# Fitting an antibody to a bacterial DUF2188 protein

This site on a bacterial DUF2188 domain-containing protein poses a mixed chemical problem. Its strands put aromatic and aliphatic side chains beside charged ones, and the adjoining loop is rich in polar and basic residues. A binder must cover the greasy surface while making up for the water it strips from the charges.

Target sequence: MASREQNEHKFTHWVTLPGGGRRYWLEISGRHGWYARYVKEVDATEQTTRFCQEIYNPSGELVEVHEKFPTDKGHRKVR

Starting antibody Fv: VH: EVKLVESGGGLVKPGGSLKLSCTASGITLSENGISWVRQIPEKRLEWVASINADGSTYYPDSVKGRFTISRDNVRNILYLQMSSLRSEDTALYYCARGSSFDYWGQGTLVTVSS VL: DIVMTQAAFSNPVTLGTSASISCRSTKSENPYGFPNEVYWYLQKPGQSPQLLIYQMLERASGVPDRFSSSGSGTDFTLRISRVEAEDVGVYYCAQEDHNYHTFGGGTKLEIK

Co-folded model of the target and the binder:
């Protein structure tokens, strides 16, 4: 499993969650104001509890999610 | 903990049909995407079918119209119905979880030969 | 259609040195204009493929930190520092574009 230092290096943004875990994210820009976030959540021992890709439209609205862990449901439209 | 076991492979003549099974444990097919990936002996890997958690299905052009992926969510079994088989369909067929293929079975061999 | 190209063989490497495996794609962006997801797999002799790195960001569970990946545009690289005997096998890259998957032809890593 990745260390906290490795996660901080890869996912340049994070917040602390209740219980001492963290939510990390990395934004990737696309064309015409679209962007994605790769989101990783960990517990207090830095064990991954959730990983997904989020896709946002130019207005900042979430439109698609790909849950990858603990289950991988495939690409799913939210709007 | 996750275990995928393929079965149903065998020898089949060109133009024939065969149905493969993949029994899954440690994951739930109604909550996970799962795919069939084949490997030509000693050669490349080729994705051939996927079914997402929502039931949507996807195929490459090489098998579209000949192969059908399906599942039984009660028994937690994935299927691949193959028809109009050709010699180029000869391969070891794996089932693999998700879009990342983070778990693979051991494969079941399909041989299409006269 | 996406084509992923790999050389069939790497140069044989000495244990303890670094190796690089390259992968090239004919297309690297999805319709939104950000990179398609790239994956790396190892198939050891007689085994099923195993995931090493998904989406250029994460090593799979149990994969040593001496495995890393990089790339931009259509060129992708898997790097293995301090190569060990257990690293022998065929390395595949793959690209995922919204439910469609394409594998490279595989690169065999050999130890001197």
């Amino acid at each position: 499993m990745a260390s906290r230092e490795q996660n901080e290096h890869k996912f340049t943004h994070w917040v602390t969650l209740p219980g001492g875990g963290r939510r990390y994210w990395l934004e990737i820009s696309g064309r015409h104001g679209w962007y994605a976030r790769y989101v990783k959540e960990v517990d207090a021992t830095e064990q991954t509890t959730r990983f997904c890709q989020e896709i946002y439209n130019p207005s900042g609205e979430l439109v698609e999610v790909h849950e990858k862990f603990p289950t991988d449901k495939g690409h799913r439209k939210v709007r | 903990e996750v275990k995928l076991v393929e079965s149903g492979g065998g020898l089949v003549k060109p133009g024939g049909s065969l149905k493969l099974s993949c029994t899954a444990s440690g994951i739930t097919l109604s909550e996970n995407g799962i795919s069939w990936v084949r490997q030509i002996p000693e050669k490349r890997l080729e994705w051939v079918a996927s079914i997402n958690a929502d039931g949507s299905t996807y195929y490459p052009d090489s098998v579209k119209g000949r192969f059908t992926i399906s599942r039984d969510n009660v028994r937690n079994i994935l299927y691949l119905q193959m028809s109009s088989l050709r010699s180029e369909d000869t391969a070891l067929y794996y089932c693999a979880r998700g879009s990342s293929f983070d778990y693979w079975g051991q494969g079941t061999l399909v041989t299409v030969s006269s | 259609d996406i084509v992923m190209t790999q050389a069939a063989f790497s140069n044989p490497v000495t244990l303890g040195t670094s190796a690089s495996i390259s992968c090239r794609s004919t297309k690297s962006e999805n319709p939104y204009g950000f990179p398609n997801e790239v994956y790396w797999y190892l198939q050891k002799p007689g085994q099923s493929p195993q995931l090493l790195i998904y989406q250029m960001l994460e090593r799979a569970s149990g994969v040593p930190d001496r495995f890393s990946s990089s790339g931009s545009g259509t060129d992708f690289t898997l790097r293995i520092s301090r190569v060990e005997a257990e690293d022998v096998g065929v390395y595949y890259c793959a690209q995922e574009d919204h439910n469609y998957h394409t594998f490279g032809g595989g690169t065999k890593l050999e130890i001197k």

Numbering is sequential along each chain. Antibody residues are labelled heavy-chain or light-chain, and all others belong to the target. Initially, the heavy chain meets the loop around Asp72, while the light chain covers Trp34, Tyr38 and Ile55 and forms salt bridges with Lys10, Arg31, Lys40 and Lys68.

Every structure here, and every verdict on binding, is computed rather than measured. Each step modifies the working design, meaning the best one so far.

## Step 1: Light-chain E37S

The light-chain E37S mutant shows diminished predicted binding. The glutamate, in CDR-L1, forms a salt bridge with Lys68 and hydrogen bonds with Tyr38 and Gln53, whereas serine only grazes Lys68. It probably lacks both the reach and the charge for the job, and the glutamate stays.

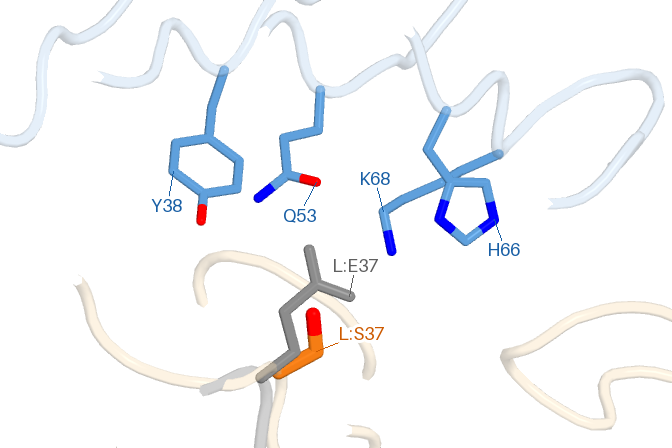
Light-chain E37S, with the old side chain in gray, the new one in orange, and target Tyr38, Gln53, His66 and Lys68 in blue. These views use one predicted model apiece and draw its polar contacts as dashes; a bond that most other predictions lack is treated as absent in the text.

## Step 2: Heavy-chain S100N

With heavy-chain S100N, the antibody is predicted to bind more loosely. This CDR-H3 serine hardly reaches Asp72, while asparagine hydrogen-bonds to the Lys68 backbone and, through its own backbone, to Asp72. However, light-chain Leu57 loses its contacts with Lys10 and Tyr38. The local gains may not repay the rearrangement elsewhere, and the substitution is dropped.

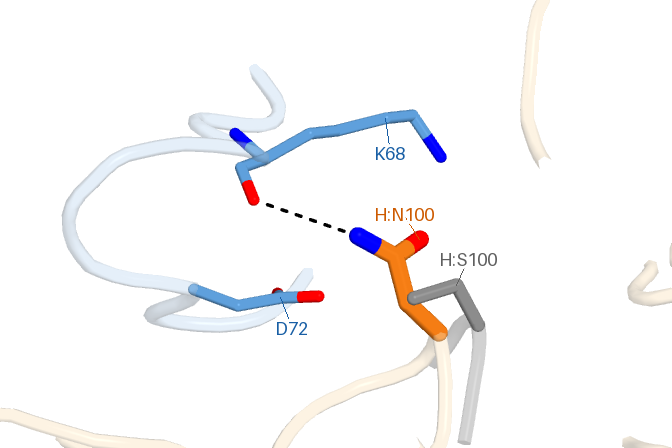
Heavy-chain S100N beside target Lys68 and Asp72.

## Step 3: Heavy-chain G33D and light-chain E37Q

When heavy-chain G33D and light-chain E37Q are introduced together, predicted binding is greatly weakened. The variant cannot be placed reliably on the target, so there are no new contacts to read. An acid near Asp72 and the loss of the charge facing Lys68 are both plausible liabilities, but I cannot separate them. Neither is kept.

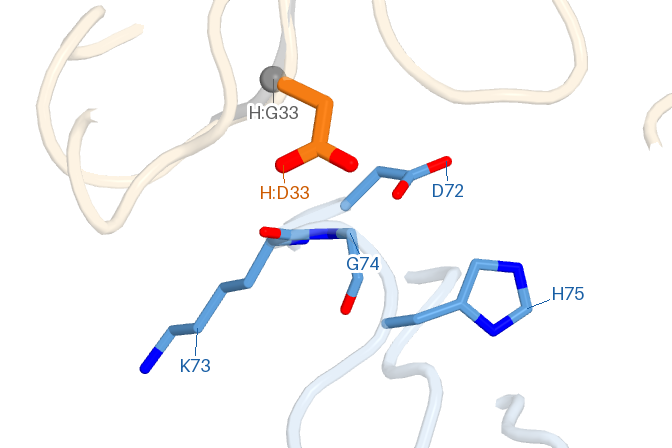
Heavy-chain G33D, with the variant laid onto the earlier design's pose, near target Asp72, Lys73, Gly74 and His75.

## Step 4: Heavy-chain G98L

Against the working design, heavy-chain G98L is expected to be about as good a binder. Leucine, like glycine, makes only marginal contact with Asp72 from this CDR-H3 position. Some light-chain contacts reshuffle, but the added bulk apparently finds little to cover, so glycine remains.

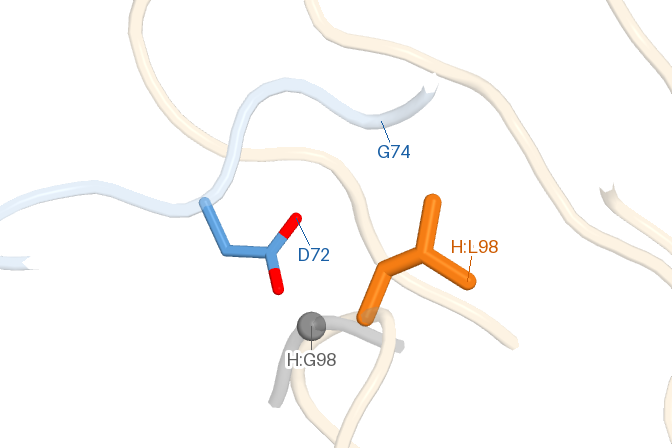
Heavy-chain G98L with target Asp72 and Gly74.

## Step 5: Heavy-chain G33Y

The heavy-chain G33Y mutant shows enhanced binding in the model. Tyrosine keeps this CDR-H1 position's backbone-to-backbone hydrogen bond with Asp72 and also lies against Lys73 and Gly74. A target glycine leaves the main chain accessible to a flat ring, which may explain the gain despite lost hydrogen bonds from heavy-chain Arg97 to Pro70 and light-chain Tyr39 to Lys68. This becomes the working design.

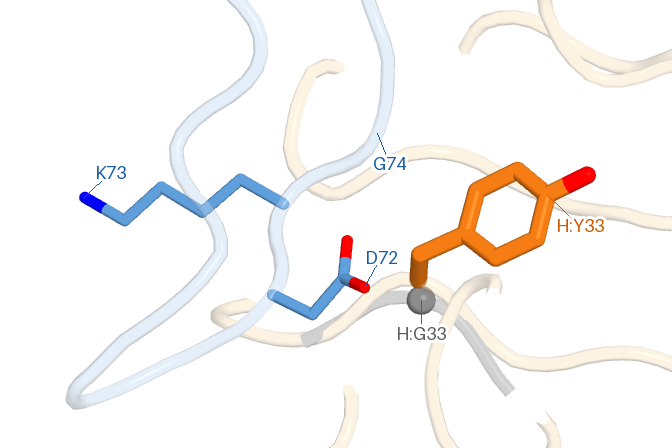
Heavy-chain G33Y alongside target Asp72, Lys73 and Gly74.

## Step 6: Heavy-chain Y33H

With heavy-chain Y33H, the antibody is predicted to bind much like the working design. Histidine preserves both the backbone bond to Asp72 and the packing against Lys73 and Gly74. A smaller ring seems sufficient, and the tyrosine hydroxyl dispensable. With no advantage to the swap, tyrosine stays.

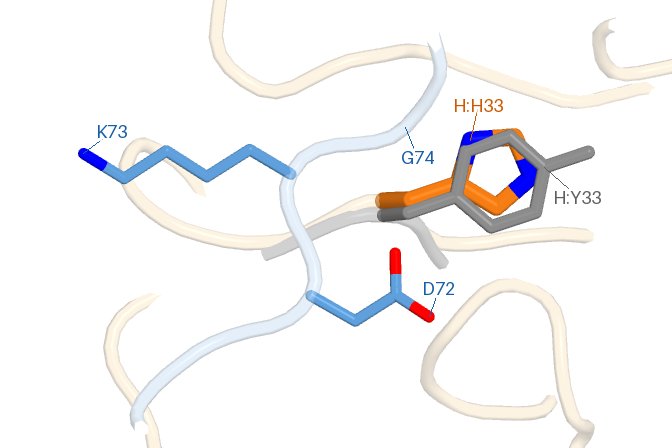
Heavy-chain Y33H next to target Asp72, Lys73 and Gly74.

## Step 7: Heavy-chain S99D and light-chain Y32H

Introducing heavy-chain S99D with light-chain Y32H sharply weakens computed binding. In CDR-H3, aspartate keeps the bond to His66 and its backbone bond to Asp72, but loses serine's side-chain bond to Asp72 and brings one acid near another. In CDR-L1, histidine still meets Arg31 and Trp34 but gives up Ile55. Heavy-chain Ala53 also loses its backbone bond to Lys73. Either substitution could be responsible, and both are discarded.

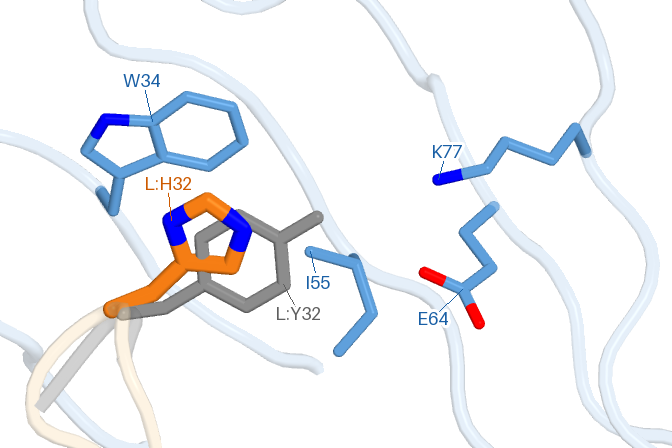
Light-chain Y32H among target Trp34, Ile55, Glu64 and Lys77.

## Step 8: Heavy-chain Y33D

Compared with the working design, heavy-chain Y33D is the weaker predicted binder. Aspartate still touches Lys73 and Gly74, and adds a salt bridge with Arg76 and a hydrogen bond to the His75 backbone. But the pose shifts: its backbone partner changes from Asp72 to Lys73, and heavy-chain Asn32 and Asn52 lose contacts with the loop. I suspect this altered fit costs more than the ion pair returns. Tyrosine is retained.

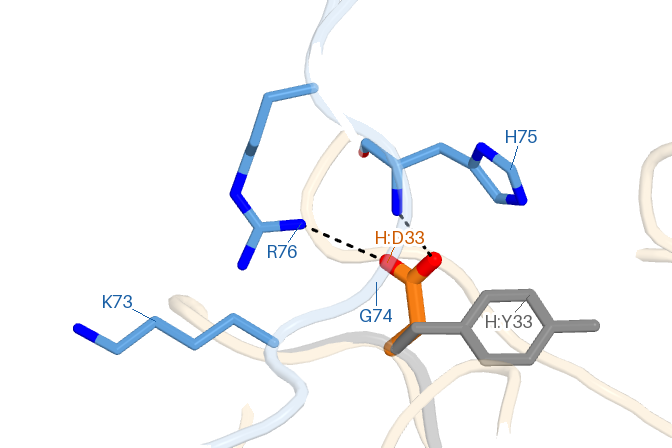
Heavy-chain Y33D, with the old binder laid onto the new pose, near target Lys73, Gly74, His75 and Arg76.

## Step 9: Heavy-chain Y33G and light-chain E58I

The double mutant carrying heavy-chain Y33G and light-chain E58I shows greatly diminished predicted binding. Glycine keeps the Asp72 backbone bond but surrenders the ring's packing. In CDR-L2, isoleucine trades salt bridges with Lys10 and Lys40 for nonpolar contact with Lys40 and Phe51. The reversion undoes an earlier gain, and the size of the drop suggests that losing the acid hurts too, although that is not tested alone. The pair is rejected.

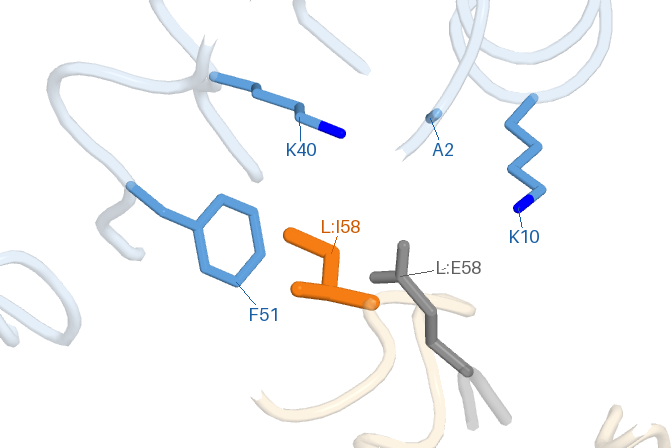
Light-chain E58I with target Ala2, Lys10, Lys40 and Phe51.

## Step 10: Light-chain E29G and Y32F

With light-chain E29G and Y32F, the antibody is expected to bind about as tightly as before. Glycine abandons the salt bridge to Arg31, while phenylalanine keeps tyrosine's backbone bond to Arg31 and its packing against Trp34 and Ile55. Unless the effects cancel, neither that salt bridge nor the hydroxyl contributes much. The working design is unchanged.

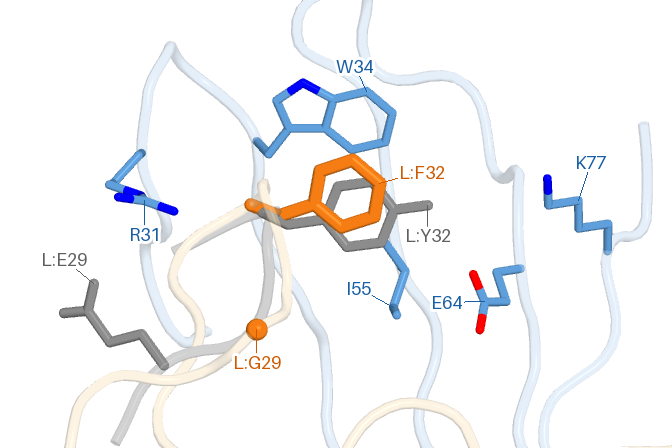
Light-chain Y32F and E29G near target Arg31, Trp34, Ile55, Glu64 and Lys77.

## Step 11: Heavy-chain Y33W

When heavy-chain Y33W is introduced, modelled binding is essentially unchanged. Tryptophan retains the Asp72 backbone bond and spreads over His66, Asp72, Gly74 and His75, leaving Lys73. Meanwhile, heavy-chain Ser99 loses its bond to His66 and light-chain Asn99 lets go of His75. The larger ring seems to gain contacts at its neighbours' expense, and it is not adopted.

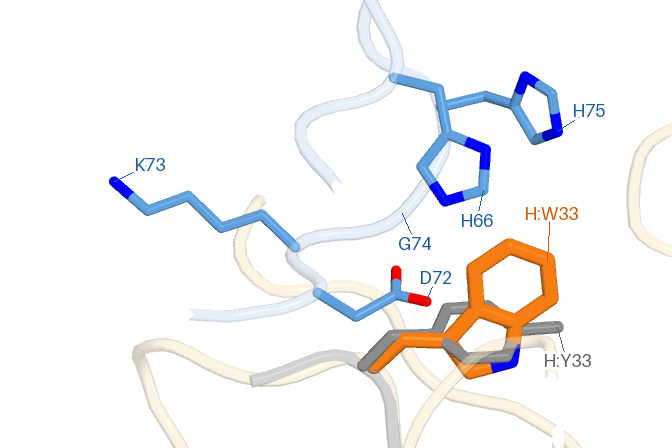
Heavy-chain Y33W with target His66 and the stretch from Asp72 to His75.

## Step 12: Heavy-chain G98S

Relative to the working design, heavy-chain G98S is predicted to be a roughly equal binder. Serine touches and hydrogen-bonds to Asp72, which glycine scarcely reaches. That aspartate already has partners, and another bond may only repay the cost of dehydrating the hydroxyl. Glycine stays.

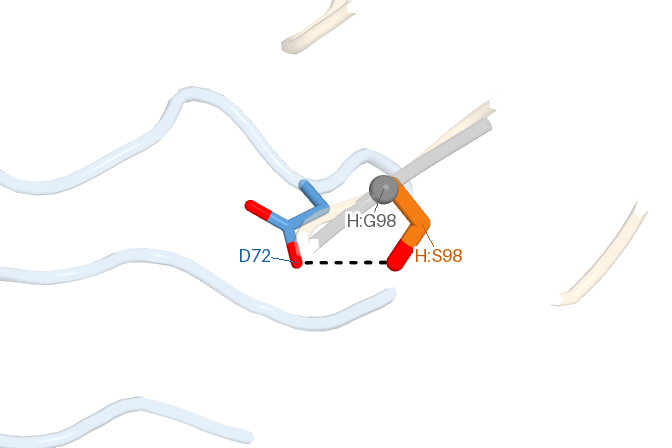
Heavy-chain G98S beside target Asp72.

## Step 13: Heavy-chain S99G and light-chain N99D

In the mutant combining heavy-chain S99G and light-chain N99D, predicted binding is preserved. Glycine loses serine's side-chain bonds to His66 and Asp72 but keeps the backbone bond to Asp72. In CDR-L3, aspartate still rests against His75, without asparagine's bond to its backbone. The lost bonds may be worth little, or may be offset as heavy-chain Tyr33 settles against Asp72. Neither substitution is carried forward.

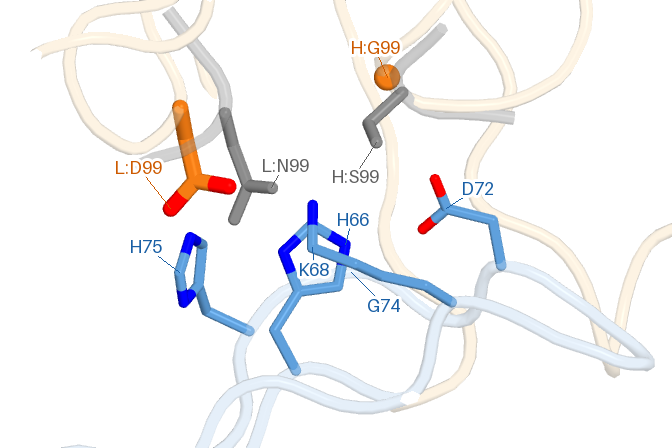
Heavy-chain S99G and light-chain N99D with target His66, Lys68, Asp72, Gly74 and His75.

## Step 14: Light-chain N30D and N36L

With light-chain N30D and N36L, the antibody is predicted to bind more tightly. Neither CDR-L1 asparagine has a persistent target contact; afterwards, aspartate just brushes Arg31 and leucine still has none. Elsewhere, light-chain Phe34 gains Ile28 and light-chain Gln55 hydrogen-bonds to Lys68. The benefit may be indirect, through loop shape or attraction to a basic surface, and cannot be assigned to either substitution alone. Both enter the working design.

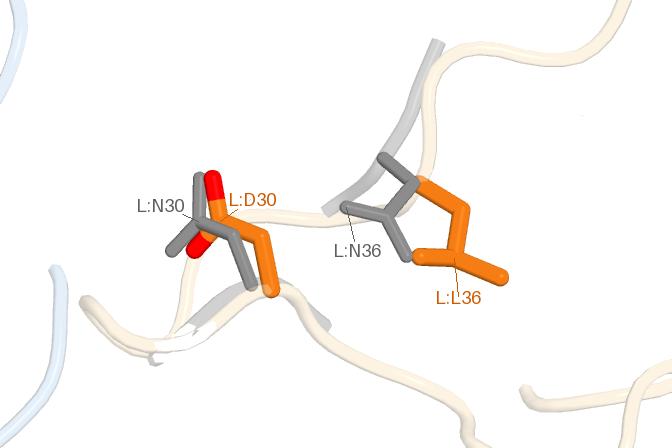
Light-chain N30D and N36L, with no target residue close enough to draw.

## Step 15: Heavy-chain S56D

Introducing heavy-chain S56D improves computed binding. Neither serine nor aspartate makes lasting contact with the target from this CDR-H2 position, but nearby heavy-chain Asp54 gains a salt bridge with Arg76, while light-chain Tyr32 loses a hydrogen bond to Lys77. The extra negative charge may help draw Arg76 toward this loop. The substitution is kept.

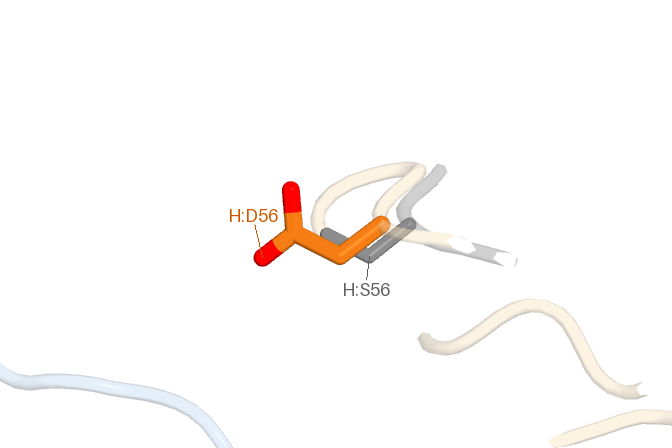
Heavy-chain S56D, with no target residue near enough to be shown.

## Step 16: Heavy-chain D54P and S99R

Against the working design, the variant with heavy-chain D54P and S99R is predicted to be much the weaker binder. Proline forfeits the Arg76 salt bridge and only skims Lys73. Arginine pairs with Asp72 and bonds to the Glu67 backbone, but brings its positive charge close to Lys68. Light-chain Glu96 and His98 also lose bonds to His75 and Glu64, respectively. The missing acid, repulsion and crowding could each contribute, and both substitutions are dropped.

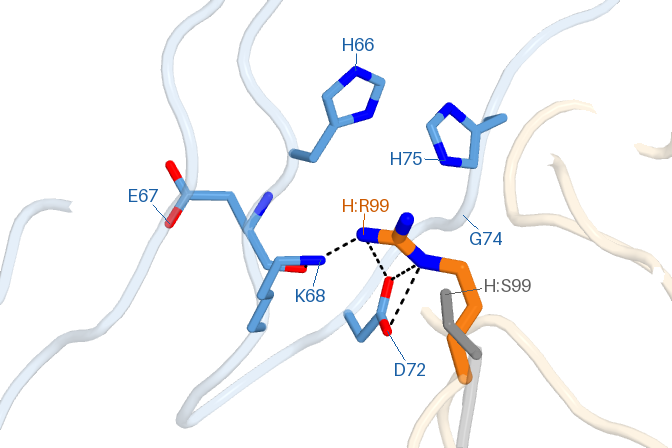
Heavy-chain S99R among target His66, Glu67, Lys68, Asp72, Gly74 and His75.

## The resulting design

The best design overall comes from step 15 and carries heavy-chain G33Y and S56D with light-chain N30D and N36L. Its interface is confidently modelled, and its predicted binding is far better than that of the starting antibody.

Final sequence: VH: EVKLVESGGGLVKPGGSLKLSCTASGITLSENYISWVRQIPEKRLEWVASINADGDTYYPDSVKGRFTISRDNVRNILYLQMSSLRSEDTALYYCARGSSFDYWGQGTLVTVSS VL: DIVMTQAAFSNPVTLGTSASISCRSTKSEDPYGFPLEVYWYLQKPGQSPQLLIYQMLERASGVPDRFSSSGSGTDFTLRISRVEAEDVGVYYCAQEDHNYHTFGGGTKLEIK

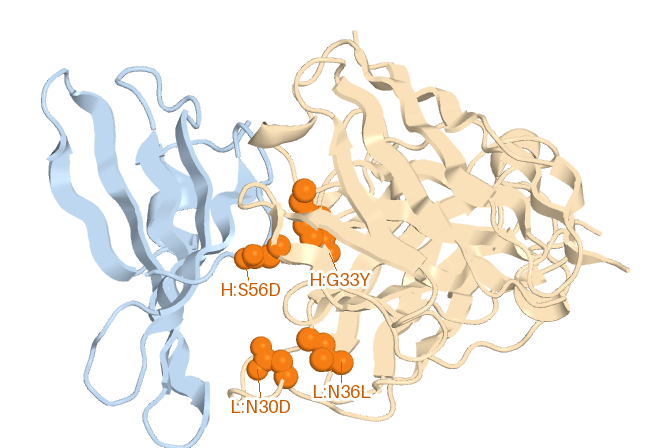
The whole final complex, with the target in pale blue, the antibody in pale orange, and side chains that differ from the start as orange spheres.

## What this target wants

Along the target loop, the predictions favor backbone pairing from heavy-chain positions 33 and 53 to Asp72 and Lys73, with an aromatic side chain at the first of these. Tyrosine, histidine and tryptophan serve about equally, while glycine and aspartate do less well than tyrosine. Heavy-chain position 99 seems best kept small and neutral, although its replacements all come in pairs. Enlarging heavy-chain Gly98 to serine or leucine brings no predicted gain.

Over the strands, the modelled interface rests on aromatic rings at light-chain positions 32 and 34, covering the patch around Trp34 and Ile55. Polar light-chain residues Glu96, His98 and Asn99 engage His75 in the adjoining loop.

The predictions also favor acids facing the target's bases: light-chain Glu37 at Lys68 most clearly, and probably light-chain Glu58 at Lys10 and heavy-chain Asp54 at Arg76. An acid just outside the contact surface, as at heavy-chain position 56, can help too. They argue against stripping out these acids or crowding new charges around Asp72, where even an added salt bridge can accompany weaker predicted binding.